# Nanobody mutations against a Bacillaceae pathogenicity locus protein

Target: MAVFQEAPSIGPSLAEKIVNDLEIYDLNTMKNKKGGELFDQLEKQLGVWTDPCVEDQIRCLIYYANNPQSRKRWFDFTQERKAYRIKYGYPDSRPAKAWYEINES

Starting nanobody (numbered sequentially, like the target): QVQLVESGGGLVQPGGSLRLSCVASGFTSSGYMDNWFRQAPGKEREFVAGVSFGDGERYYADSVKGRFTVSRDDAKNTVYLQMNSLKPEDTGVYYCKRHDPLDFVGLWGQGTQVTVSS

The predicted pose of the binder on its target:
């Protein structure tokens, strides 16, 4: 839980998913990750599509891992994410079910 | 104290308009999605509209597309639902919900009644 607490724009829910679902336990490992690929893996684990700005948070964390003095926040990566998705899209296997269709019980 | 409080409901004739507000207190909108759900008597709660925590992307149920507009004013920590061209089937209790995009349990408001009746 506390592993990513010093990173900008990372809340407890995303930190937990990175550790538990993506099995990444430190910033050193994050340095070589690609944000779009991690987000696609996360949605696959969730079984639903969710807010695309979560990818911006992941991209921000990767940048911070490579630039520990950075004060950039997640929204500084929105344009990078949009450009990436215009060029490459989402995987064919992207979940069709939306986050608002999740059974809360 | 952390809470969401809806307002703006009421009785309106078919074809009319209402604007709902949801005021959040005790925490900011940063990092959260805001949604409107509604529930008619004897029916399950259904999604109406939602807004991204980030770039203002908006999502709508097919039944309300083109008639309803969701928006968020971060400075006022308030979420709005502008409802136009109201129909009797829009009748119900409208709830706002705020949640982390990765944690879908969230926080619910108490609800505001909307009644569309001739």
């Amino acid at each position: 839980m506390a592993v990513f607490q010093e990173a900008p724009s990372i809340g407890p829910s995303l930190a937990e998913k990175i550790v538990n679902d993506l099995e990444i336990y430190d910033l050193n490992t994050m340095k070589n990750k690609k944000g779009g690929e991690l987000f696609d893996q996360l949605e696959k684990q969730l079984g639903v599509w969710t807010d695309p700005c979560v990818e911006d948070q992941i991209r921000c964390l990767i940048y911070y891992a490579n630039n520990p003095q950075s004060r950039k926040r997640w929204f500084d990566f929105t344009q990078e994410r949009k450009a990436y998705r215009i060029k490459y899209g989402y995987p064919d296997s992207r979940p069709a079910k939306a986050w608002y269709e999740i059974n809360e019980s | 104290q952390v809470q969401l409080v809806e307002s703006g409901g009421g009785l309106v004739q078919p074809g009319g308009s209402l604007r709902l507000s949801c005021v959040a207190s005790g925490f900011t909108s940063s990092g959260y999605m805001d949604n409107w759900f509604r529930q008619a008597p004897g029916k399950e709660r259904e999604f109406v509209a939602g807004v991204s925590f980030g770039d203002g992307e908006r999502y709508y149920a097919d039944s309300v597309k083109g008639r309803f507009t969701v928006s968020r004013d971060d400075a006022k920590n308030t979420v709005y639902l502008q409802m136009n061209s109201l129909k009797p089937e829009d009748t119900g209790v409208y709830y706002c919900k705020r949640h982390d995009p990765l944690d879908f349990v969230g926080l619910w408001g108490q609800g505001t009644q909307v009644t569309v009746s001739s």

All structures and binding effects here are computed by a predictive model, not measured.

## G31L, P101S

Gly31 in the nanobody's CDR1 has no stable target contact, while Pro101 in CDR3 touches target Val54 and hydrogen-bonds through its backbone to Thr50. Computed binding drops sharply, leaving the starting design as the incumbent. No reliable pose emerges; serine may loosen a loop that proline holds in shape.

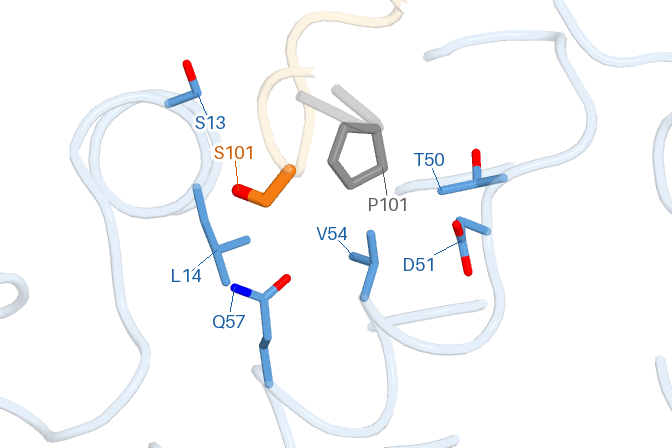
P101S near target Thr50 and Val54, with the old side chain gray, the new one orange and target residues blue. Only one of the repeated predictions is pictured each time, with dashes for its possible hydrogen bonds; the text goes by what most predictions agree on, which may be fewer bonds.

## S52M, F53I, Y59R, D100Q

In CDR2, Ser52 hydrogen-bonds to target Asp51, Phe53 contacts Asp51, Cys53, Gln57 and Trp74, and Tyr59 lies against Trp49 and Trp99. CDR3's Asp100 grazes target Ser13. The calculation strongly disfavors this candidate and cannot place it confidently. Losing a hydroxyl and aromatic rings together plausibly undermines CDR2.

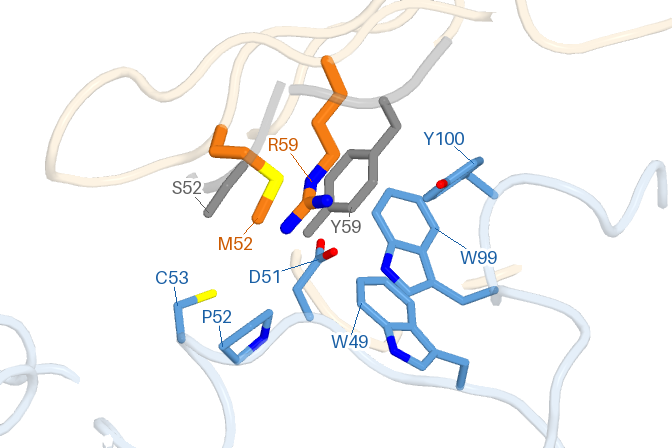
Y59R and S52M near target Trp49, Asp51 and Trp99.

## S52N, P101T

These mutations replace the serine bonded to target Asp51 and the proline beside target Val54. Predicted affinity decreases steeply, with no dependable pose. Asparagine can still donate hydrogen bonds, so polarity alone may be insufficient at position 52, although the lost proline could equally be responsible.

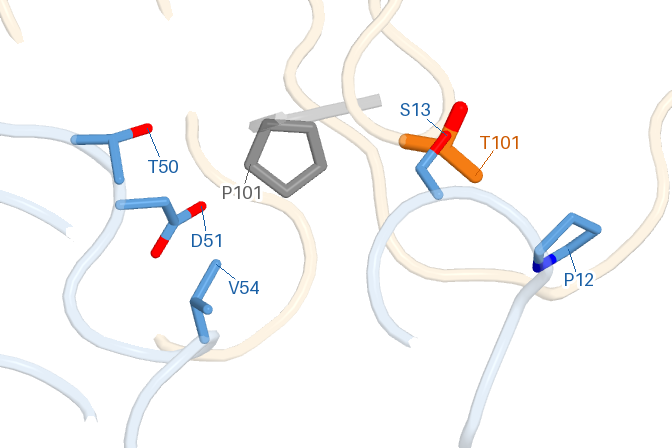
P101T, overlaid on the incumbent's pose, near target Thr50 and Val54.

## Y59R, P101S, L102E, F104Y

Along with Tyr59 and Pro101, this candidate changes CDR3's Leu102, nestled among target Ser13, Leu14, Lys17, Leu42 and Val54, and Phe104, which meets target Val48, Trp99 and Ile102. Computed binding goes far down. The pose is uncertain, but burying glutamate's charge in a largely hydrophobic patch is probably costly.

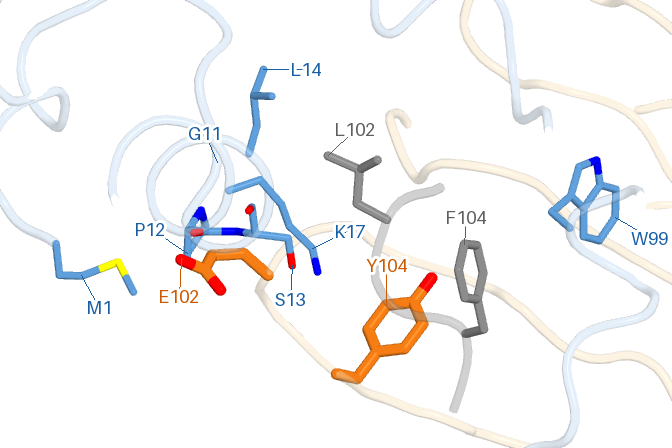
L102E and F104Y, overlaid on the incumbent's pose, near target Leu14, Lys17 and Trp99.

## S52K, Y59F, L102M, D103E

Ser52, Tyr59 and Leu102 engage target Asp51, Trp49 and Leu14, respectively, while Asp103 only brushes Ser13. The candidate is heavily disfavored by the calculation and has no convincing pose. Lysine for serine, the least conservative change, is the natural suspect.

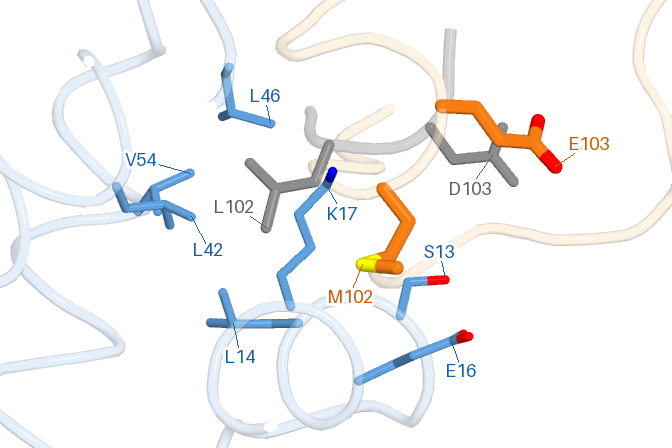
L102M and D103E near target Ser13, Leu14 and Lys17.

## M33Y, F104L

Met33 in CDR1 touches target Asp51 and Trp99, and Phe104 shares that tryptophan. A large decrease in predicted affinity follows, without a trustworthy pose. A rigid tyrosine may fit poorly where flexible methionine sits, or leucine may cover Trp99 less well.

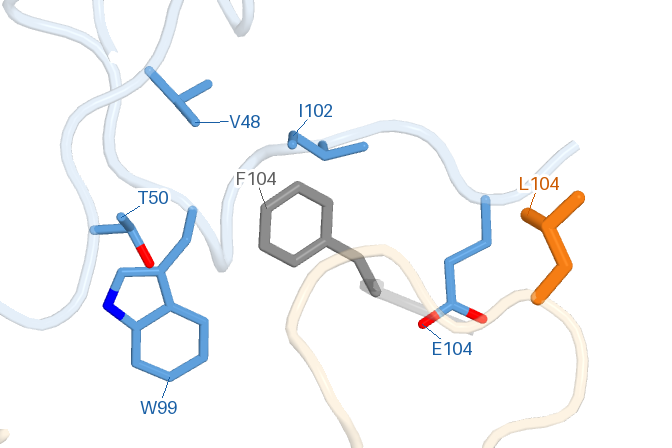
F104L, overlaid on the incumbent's pose, near target Val48, Trp99 and Ile102.

## G31L, F53R, L102I, F104R

Gly31 makes no lasting contact, Phe53 reaches target Gln57 and Trp74, Leu102 occupies the Leu14 patch, and Phe104 lies against Trp99. Computed binding goes up, and all four mutations enter the incumbent.

The pose shifts. Leu31 takes over packing against target Cys53, Gln57 and Trp74, while Arg53 retains the Cys53 contact and a backbone bond to Asp51. Nanobody Ile102 additionally reaches target Leu46, and Arg104 keeps only Trp99. Gly54 gains a backbone bond to target Arg81, while the Asp55 salt bridge to target Lys82 and the Pro101 bond to Thr50 disappear. Improved hydrophobic packing may outweigh these losses, though no mutation is isolated.

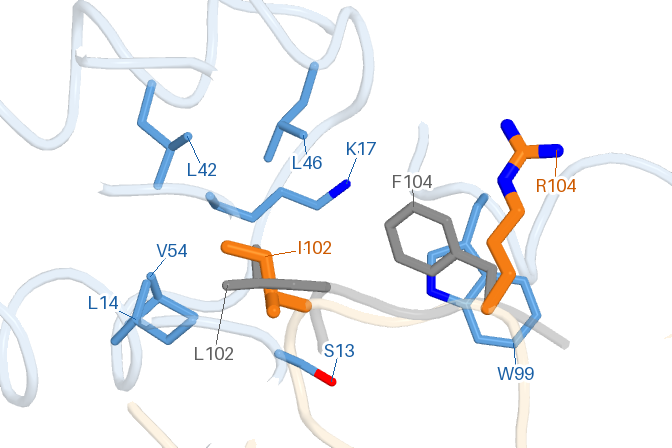
L102I and F104R near target Leu14, Leu46 and Trp99.

## R58I, V105S

Neither Arg58 in CDR2 nor Val105 in CDR3 consistently touches the target. Predicted affinity falls substantially. The replacements make no steady contact either, but Arg53 and Gly54 lose their backbone bonds to target Asp51. Nanobody Asp55 gains a salt bridge to Arg81 yet approaches the like-charged Asp51. An indirect disturbance of CDR2 seems likely.

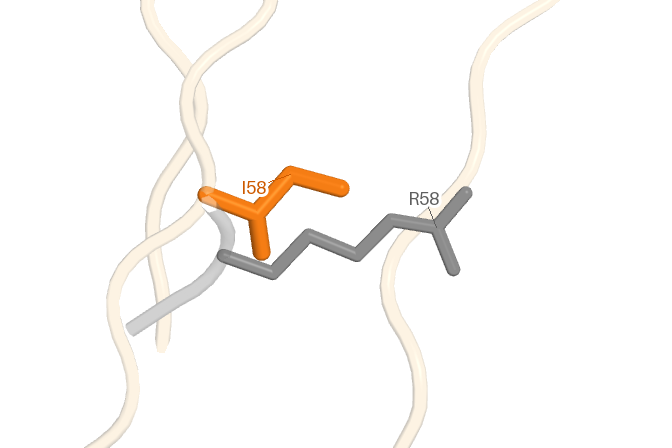
R58I, with no target residue close enough to draw.

## L31I, R53W, H99Q, P101S

Leu31, Arg53 and Pro101 all touch target Cys53, and CDR3's His99 rests against Trp99. The calculation disfavors the candidate by a wide margin. With no reliable pose, one can only suspect that reshaping so much around Cys53 spoils the fit.

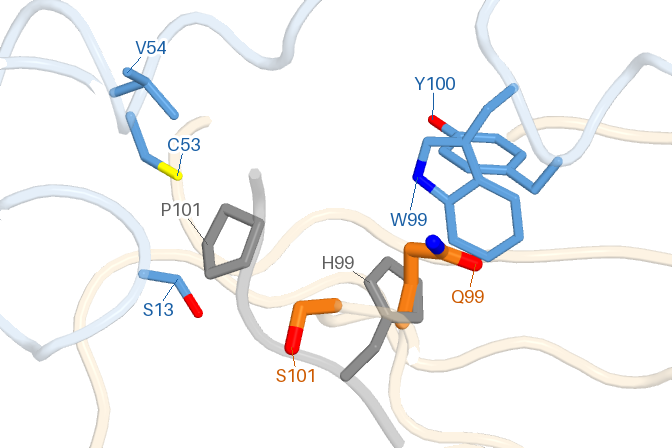
H99Q and P101S, overlaid on the incumbent's pose, near target Cys53 and Trp99.

## H99Q, P101S

Here only the CDR3 pair changes: the histidine on target Trp99 and the proline on Cys53. Computed binding again plunges, and the pose is unresolved. This pair suffices for the loss, perhaps by removing ring packing and loop rigidity together.

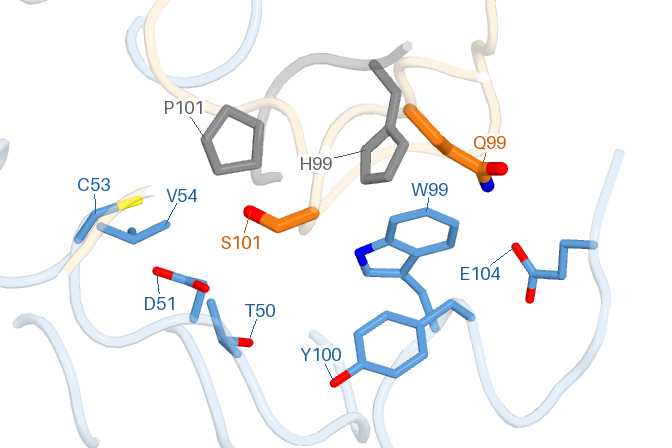
P101S and H99Q near target Cys53, Val54 and Trp99.

## R104Y, V105S

Arg104 contacts only target Trp99, and Val105 has no stable partner. Predicted affinity increases, making this candidate the incumbent.

Tyr104 spans target Val48, Trp99 and Ile102, and nanobody Ser105 forms a backbone hydrogen bond with target Glu104. Elsewhere, Met33 regains target Trp99, Asn35 bonds to the Tyr100 backbone, and framework Phe37 meets Asn103. An aromatic ring probably suits this hydrophobic surface better than arginine. V105S also appeared in a disfavored candidate, so its own contribution is unclear.

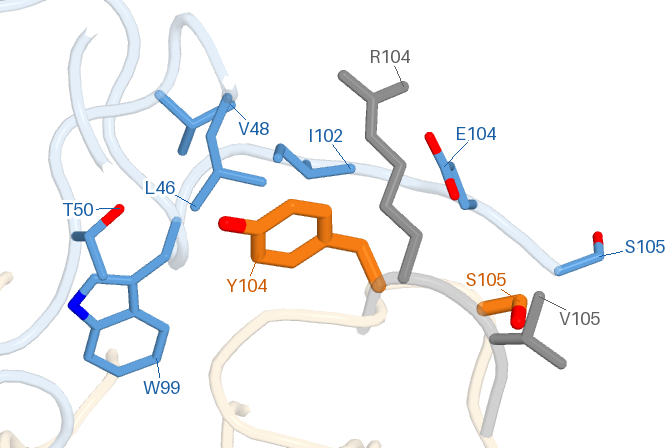
R104Y and V105S near target Val48, Trp99, Ile102 and Glu104.

## L31V, S52R, P101A, Y104T

Leu31 and Pro101 flank target Cys53, Ser52 bonds to Asp51, and Tyr104 covers Val48 and Trp99. Computed binding goes down drastically, and no pose is convincing. Smaller side chains may leave gaps while arginine crowds position 52.

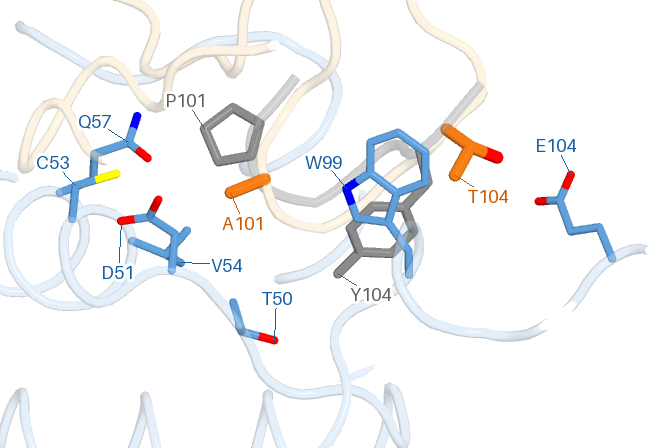
Y104T and P101A near target Cys53, Val54 and Trp99.

## R53K, I102S

Arg53 contacts target Asp51 and Cys53, while nanobody Ile102 sits among target Leu14, Leu46 and Val54. This pair is strongly disfavored by the calculation, which finds no dependable pose. Lysine preserves the charge, so small, polar serine in the hydrophobic patch is the likelier cause.

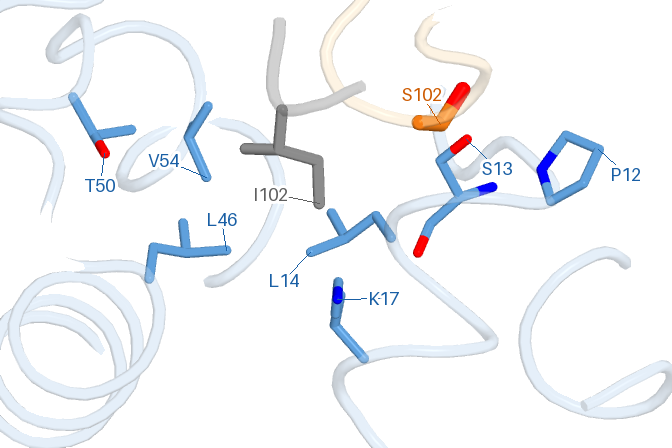
I102S, overlaid on the incumbent's pose, near target Leu14, Leu46 and Val54.

## Y104H, S105Y

Tyr104 lies across target Val48, Trp99 and Ile102, and nanobody Ser105 bonds to Glu104. Predicted affinity decreases greatly. His104 no longer reaches target Ile102, and Tyr105 finds no steady partner. Lys97 gains a salt bridge to target Glu104, but Asn35, Phe37 and Arg45 lose contacts with target Tyr100 and Asn103, suggesting a looser hold on the target's C-terminal end.

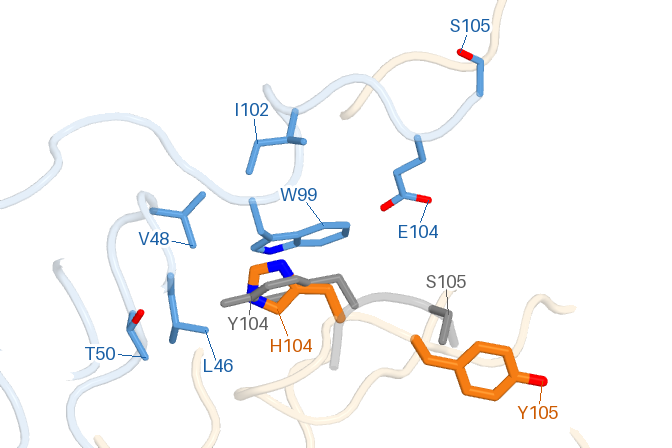
Y104H and S105Y near target Trp99, Ile102 and Glu104.

## S29D, R53F, I102L, Y104F

Ser29 in CDR1 has no regular contact. Arg53, Ile102 and Tyr104, which touch target Cys53, Leu46 and Trp99 respectively, revert to their starting identities. Computed binding goes down markedly.

Asp29 stays unengaged, Phe104 keeps tyrosine's partners, and Leu102 loses target Leu46. Phe53 reaches target Trp74 while Leu31 loses Cys53 and Gln57, suggesting that the two compete for one surface.

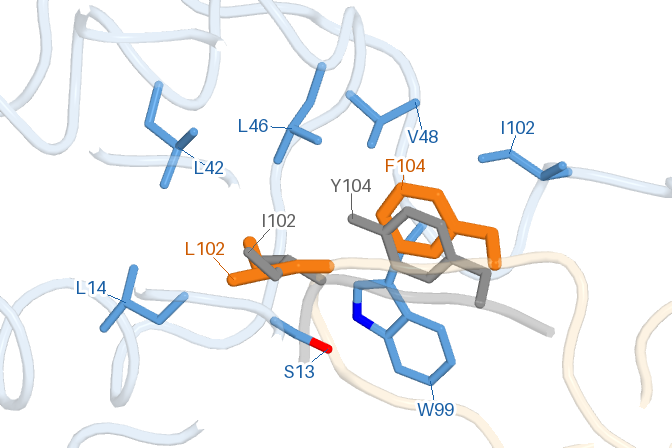
I102L and Y104F near target Leu14, Leu46 and Trp99.

## N35E, S52A, Y59V, G106R

Asn35 bonds to the backbone of target Tyr100, which Tyr59 now also touches. Ser52 bonds to Asp51, and Gly106 skims target Ser105. The calculation heavily disfavors this candidate, leaving its pose uncertain. Glutamate and alanine lack the side-chain hydrogen-bond donors they replace, which may explain the loss.

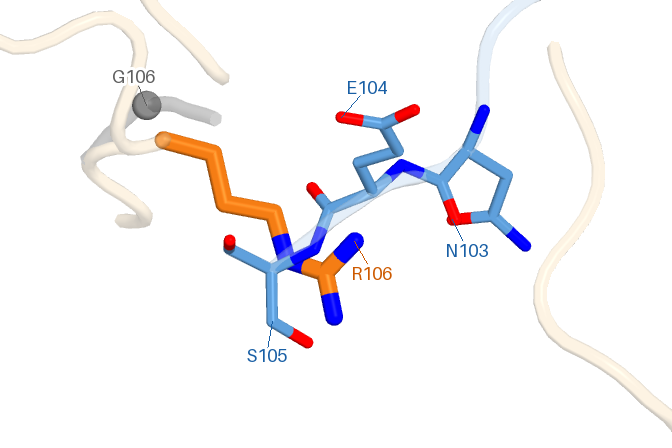
G106R, overlaid on the incumbent's pose, near target Asn103, Glu104 and Ser105.

## L31N, S52R, G54H, D103T

Leu31 meets target Cys53, Gln57 and Trp74, Ser52 and Gly54 bond to Asp51, Gly54 also bonds to Arg81, and Asp103 grazes Ser13. Predicted affinity drops steeply, with no credible pose. Bulky residues may distort the CDR2 turn, and asparagine gives up hydrophobic packing.

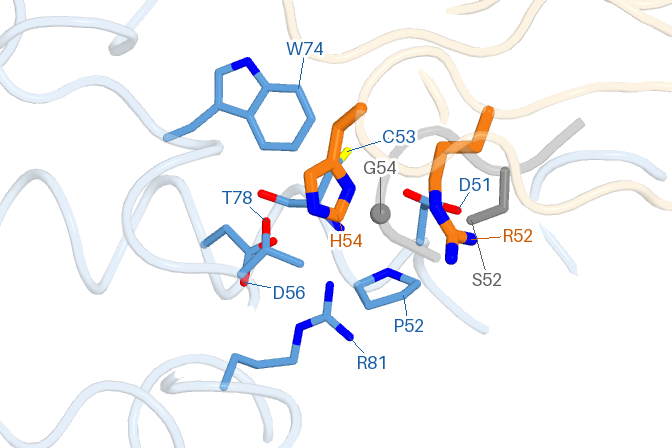
G54H and S52R, overlaid on the incumbent's pose, near target Asp51 and Arg81.

## What the predictions favor

The best design carries G31L, F53R, L102I, F104Y and V105S. Its predicted binding is far better than the starting design's, with a moderately confident interface.

Final sequence: QVQLVESGGGLVQPGGSLRLSCVASGFTSSLYMDNWFRQAPGKEREFVAGVSRGDGERYYADSVKGRFTVSRDDAKNTVYLQMNSLKPEDTGVYYCKRHDPIDYSGLWGQGTQVTVSS

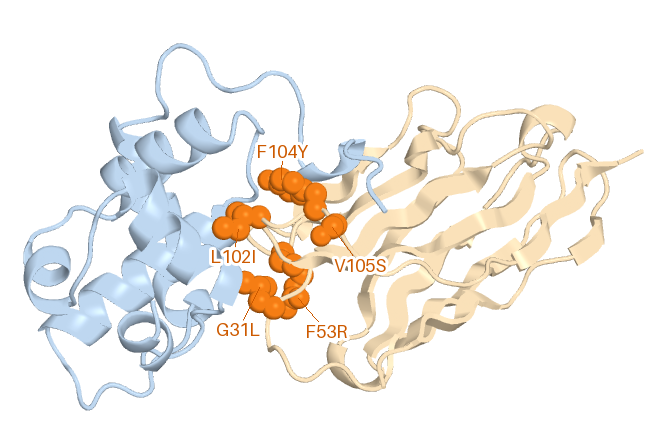
The final complex, with the target pale blue, the nanobody pale orange and side chains differing from the start as orange spheres.

The predictions favor hydrophobic coverage of three target surfaces: leucine at nanobody position 31 against Cys53, Gln57 and Trp74; isoleucine at 102 among Leu14, Leu46 and Val54; and tyrosine at 104 across Val48, Trp99 and Ile102, with Met33 and His99 also meeting Trp99.

Hydrogen bonds complete the modelled interface. Ser52 and the backbones of Arg53 and Gly54 hold target Asp51, while nanobody Asn35, Arg45, Lys97, Ser105 and Trp108 engage the target's C-terminal end.

The calculation disfavors every candidate that replaces Ser52 or Pro101, puts a polar or charged residue at 102, or shrinks position 104 to leucine, threonine or histidine. A large aromatic at 53 alongside Leu31 also fares poorly. Because mutations always arrive together, these preferences are inferences about combinations, and even positions without direct contact can matter.